# Substitutions in a minibinder against a Ligilactobacillus acetyltransferase

A tyrosine projects from a strand near the N terminus of the target, a Ligilactobacillus acetyltransferase. A 72-residue minibinder was modeled against this strand and the neighboring helical surface. All structures and binding outcomes here were predictions drawn from modeled interfaces, not measurements.

Target sequence: MAVIYTRKATIDDLNKIMSIVEDARELFKNDKIPQWQGSYPDEKRFKEDINNEEAYVLIVDDEVAGIGVLTTERQENYDAIEEGSWKRDDDYAAIHRAAISSKFRGMHLSNYLFSGLITIGVQKGYKDFRIDTHPGNERMKGLSEKFGFEKRGIIYVDEKIEPIRYAYELNL

Starting binder: GKREDMVIVVVVDDDGRTYTFNFFFVDGKLIKIEAEDEDGEKLSKDEMAEIFAAANLDELAAQLAEALSANQ

The binder's first strand paired with the target's strand through backbone hydrogen bonds, while its helices covered target M1, V3 and Y5. Each round modified the working design, the best one up to that point. Residues belong to the binder unless labeled as the target's.

## Round 1: E4->D/V10->I

E4 had no persistent target contact, while V10 shared backbone hydrogen bonding with target I4 and lay against target Y112. Predicted affinity was essentially unchanged, and the working design stayed. D4 grazed target Q123, and I10 kept valine's contacts, probably because both side chains are β-branched and suit a strand.

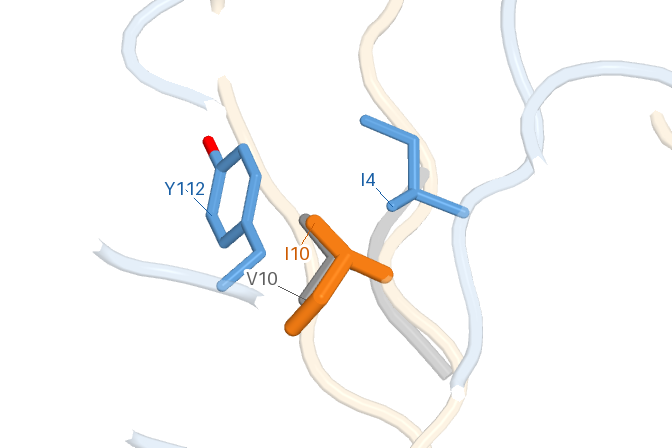
V10->I beside target I4 and Y112, with the old side chain gray, the new one orange and target residues blue. In every panel, a dashed line is a polar contact in that particular model; the text goes by what most predictions agree on, which may be fewer bonds.

## Round 2: D5->N/V10->M

In the first strand, D5 brushed target Q123 and V10 met target I4 and Y112. Computed binding went down sharply, and the pair was discarded. The contacts persisted and did not explain the drop. Flexible methionine may have supported the strand less well, although its effect was not isolated.

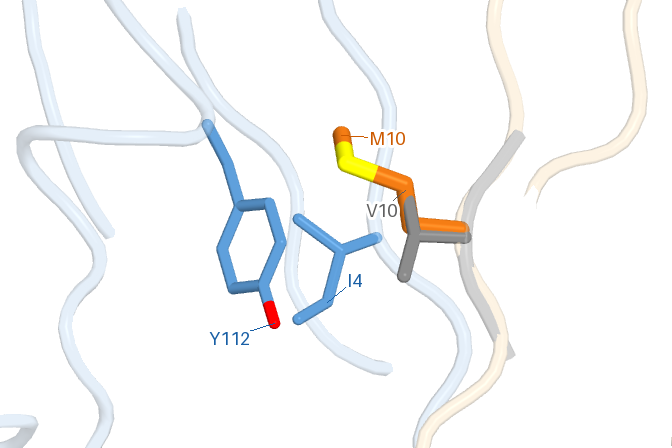
V10->M with target I4 and Y112.

## Round 3: V10->A/D14->E/L57->F

V10 rested on target Y112, loop residue D14 hydrogen-bonded to the backbone of target M1, and L57 in the second helix covered target V3. The variant was a poorer predicted binder and was dropped. A10 kept its contacts, but E14 and F57 only skimmed their partners. These larger side chains may have fitted badly, and alanine may have weakened the strand.

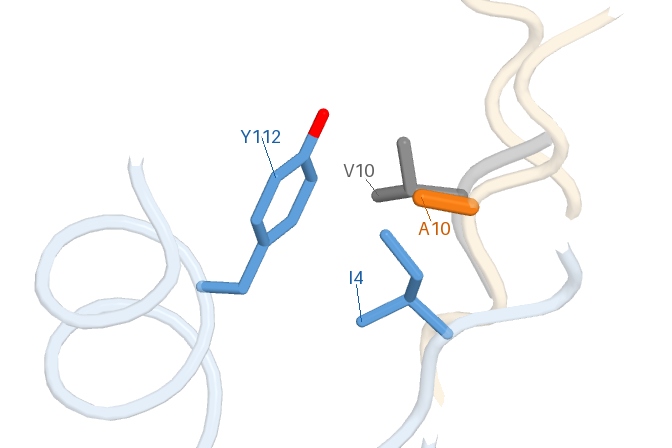
V10->A with target I4 and Y112.

## Round 4: I8->V/Q63->E/A67->L

First-strand I8 touched target T119, whereas Q63 and A67 in the second helix had no lasting target contact. Predicted affinity increased, and all three substitutions entered the working design.

V8 paired with the backbone of target T6 and nestled against target G116 and T119, while L67 reached target R7 and T10. Salt bridges joined R3 to target E53 and D5 to target K8. The smaller valine may have allowed longer strand pairing as leucine added nonpolar contact. Together the gains apparently outweighed a lost hydrogen bond between M6 and target Q123, and the like charges of E63 near target D62 and D5 near target E53.

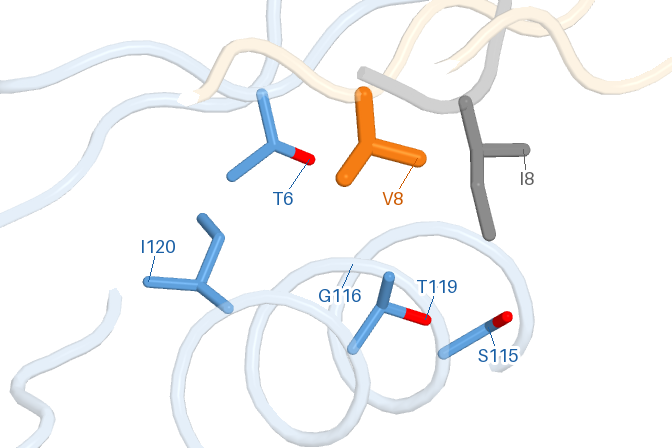
I8->V among target T6, S115, G116, T119 and I120.

## Round 5: R3->A/D14->N/L64->K

Loop residue R3 formed a salt bridge with target E53, D14 bonded to target M1, and second-helix L64 lay on target Y5. The combination was computed to be strongly unfavorable and was not kept. N14 retained the hydrogen bond and K64 still met target Y5, but both salt bridges vanished and M6 left target I120. These losses, or a charge placed in a nonpolar patch, plausibly contributed.

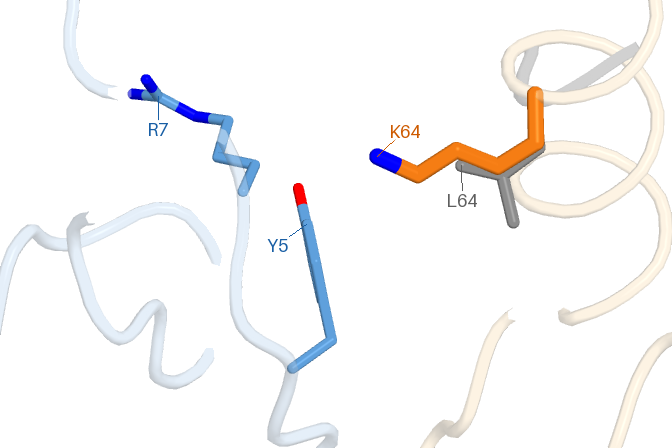
L64->K near target Y5 and R7, with the old binder laid onto the new pose.

## Round 6: M6->Y/V7->T/L60->F

First-strand M6 contacted target T119, I120 and Q123, while V7 and second-helix L60 touched target Y5. Predicted affinity decreased greatly, so the working design stood. The variant could not be placed reliably on the target, leaving its contacts unknown. Crowding by the new aromatic rings was one possible cause.

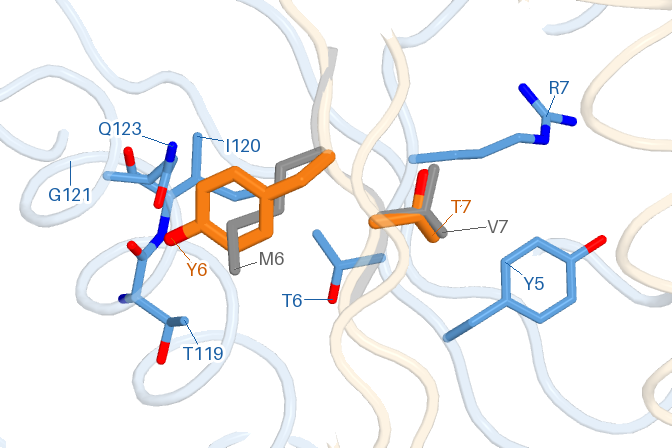
M6->Y/V7->T laid onto the earlier design's pose, near target Y5, R7, T119, I120 and Q123.

## Round 7: V10->T/V12->I/A61->I

V10 and V12 paired with the backbones of target I4 and A2, respectively; second-helix A61 had no stable target partner. Computed binding went up, and the set was carried forward. Strand pairing held, T10 remained on target Y112, and I61 stayed off the interface. D5 settled against target K8 while L64 left target Y5. The contacts offered no clear explanation, although both strand substitutions preserved β-branching.

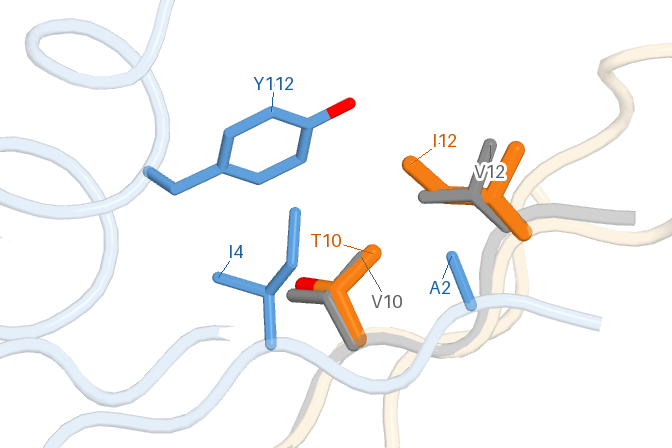
V10->T/V12->I with target A2, I4 and Y112.

## Round 8: K29->R/I31->V/A54->K

K29 and I31 in the third strand did not engage the target, and A54 in the first helix touched target M1. The set was computed to be neutral and was left out. Only K54 contacted the target, again at its M1, perhaps using its aliphatic stem while the charge stayed solvated.

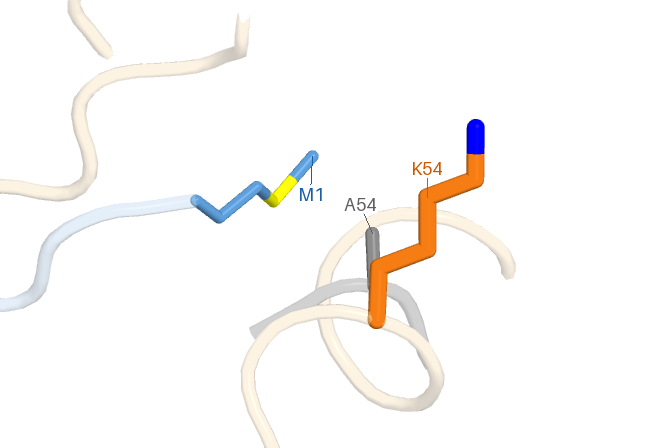
A54->K beside target M1.

## Round 9: N56->G/L68->I

Neither N56, in the loop between the helices, nor L68, in the second helix, held a target contact. The pair was predicted to boost binding and joined the working design. Neither new residue engaged the target either. Elsewhere, E4 gained a backbone hydrogen bond to target K8, L64 returned to target Y5 and N71 reached target T10, while R3 and D5 lost their charge interactions with target E53. Glycine may have eased the turn and let the second helix settle.

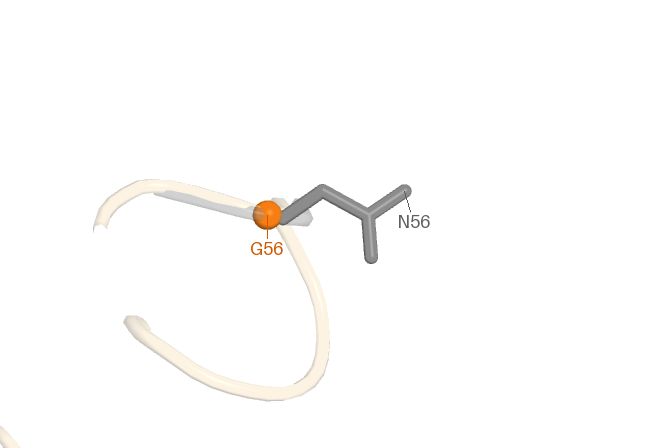
N56->G, with no target residue near enough to be drawn.

## Round 10: M6->L/I31->V/E41->Q

M6 lay against target I120 and Q123; I31 and loop residue E41 were outside the interface. Computed binding held level, and nothing was adopted. L6 kept methionine's partners and added target T119, suggesting that a similarly sized nonpolar side chain served equally well.

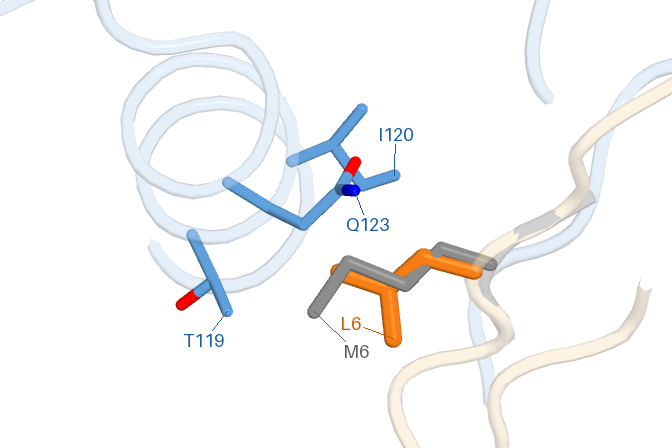
M6->L with target T119, I120 and Q123.

## Round 11: M6->L/E36->Y

M6, on target I120 and Q123, was replaced alongside third-strand E36, which lacked a target partner. The variant was a comparable predicted binder and was set aside. L6 again added target T119, and Y36 found no contact, supporting the inference that leucine was simply tolerated.

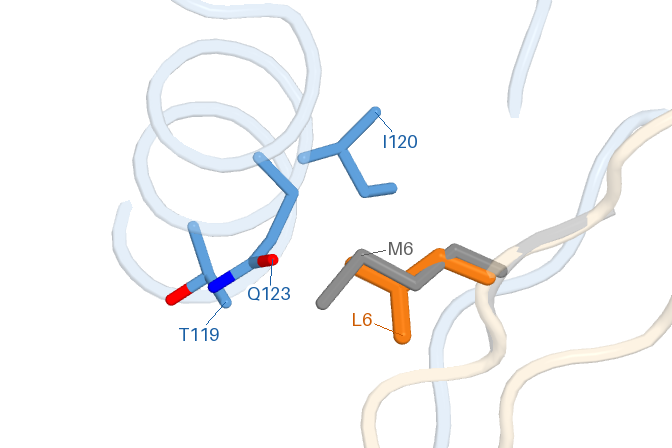
M6->L facing target T119, I120 and Q123.

## Round 12: R3->E/T10->L/V11->I

R3 sat near the like charge of target K8, T10 met target I4 and Y112, and V11 touched target M1. These substitutions were predicted to diminish binding severely and were rejected. L10 and I11 kept the same partners, but E3 had none and L57 left target V3. Leucine, like methionine and alanine, lacks β-branching, which may have mattered at position 10.

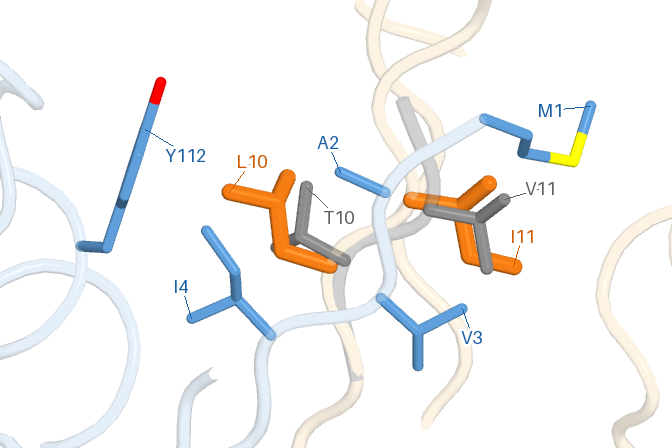
T10->L/V11->I with target M1, A2, V3, I4 and Y112.

## Round 13: M6->I/V11->A/D13->E

M6 contacted target I120 and Q123, while V11 and D13, further along the strand, touched target M1. Predicted affinity hardly moved, and the working design was retained. The new residues kept those partners. I12 gained contact with target I4, while D14 lost its hydrogen bond and L57 left target V3, suggesting that neither lost interaction was indispensable.

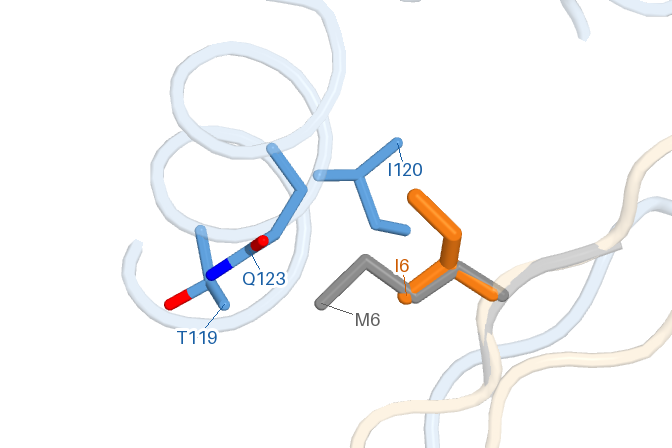
M6->I with target T119, I120 and Q123.

## Round 14: R3->Q/D5->W/V7->D

R3 and D5 lay by target K8, and V7 rested on target Y5 and R7. Computed binding went down steeply, and the variant was discarded. Q3 and D7 held no contacts, W5 turned to target I120 and Q123, and M6 left target I120. Backbone hydrogen bonds from E4 to target K8 and from V8 to target T6 disappeared, although M6 gained one to target Q123. Bulky tryptophan and aspartate, a poor strand former, probably frayed this end of the pairing.

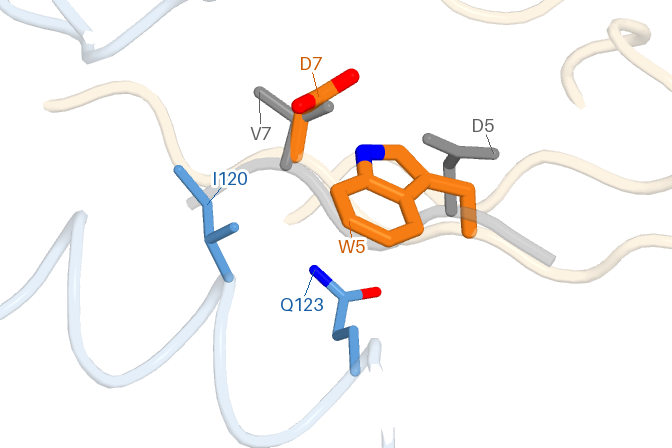
D5->W/V7->D with target I120 and Q123, the old binder laid onto the new pose.

## Round 15: R3->S/M6->L/N22->Y

R3 was near target K8, M6 covered target I120 and Q123, and second-strand N22 grazed target T119. Predicted affinity decreased, and the set was not kept. L6 and Y22 both pressed against target T119, but S3 had no partner, and V7, V8 and L57 lost target R7, I120 and V3, respectively. Since leucine had been tolerated, crowding by tyrosine or removal of arginine seemed likelier causes.

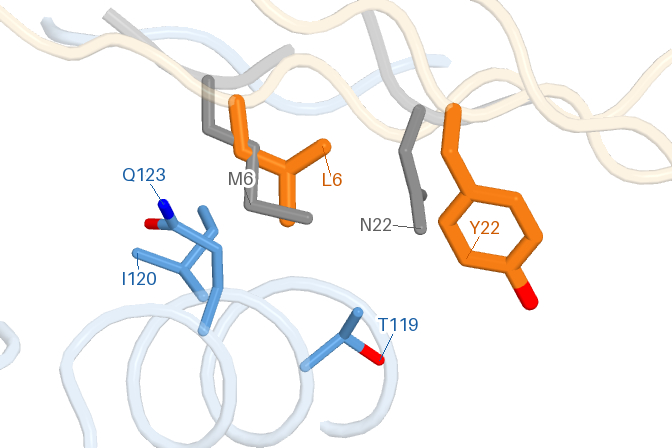
M6->L/N22->Y with target T119, I120 and Q123.

## Round 16: A35->G/E38->Q/A54->K

Third-strand A35 and loop residue E38 were off the interface, and A54 touched target M1. Computed binding was about the same, leaving the working design in place. G35 and Q38 gained no contacts, and K54 again appeared to be accommodated beside target M1.

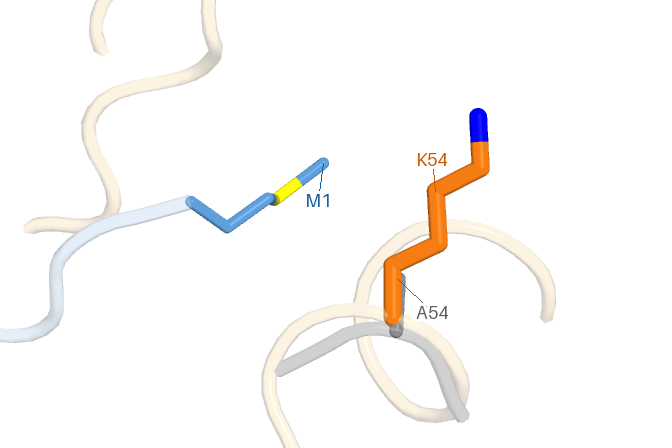
A54->K next to target M1.

## The final design

The best design came from round 9 and carried I8->V/V10->T/V12->I/N56->G/A61->I/Q63->E/A67->L/L68->I. It was a far better predicted binder than the starting design, with a confidently modeled interface.

Final sequence: GKREDMVVVTVIDDDGRTYTFNFFFVDGKLIKIEAEDEDGEKLSKDEMAEIFAAAGLDELIAELAELISANQ

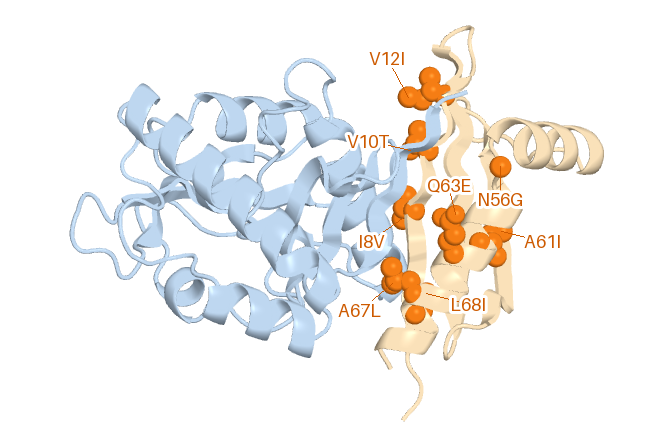
The final complex, with the target pale blue, the binder pale orange and side chains that differ from the start as orange spheres.

## What the predictions favored

The predictions favored a binder strand whose positions 8, 10 and 12 paired with target T6, I4 and A2, respectively. Valine at 8 fitted beside target G116, a β-branched residue at 10 (valine, isoleucine or threonine) lay on target Y112, and valine or isoleucine served at 12. Position 6 accepted methionine, leucine or isoleucine against target I120 and Q123. The best design also covered target Y5 with aliphatic residues at 7, 9, 60 and 64, and placed leucine at 67 against target R7 and T10. Positions 11, 13 and 54, around target M1, appeared permissive.

Disfavored variants carried residues without β-branching at 10, aromatics at 5, 6, 22, 57 or 60, polar residues at 7, or lysine at 64. Every variant that replaced R3 was also a poorer predicted binder, although its final contacts did not show why. Because substitutions always came in groups, these preferences remained inferences about individual positions.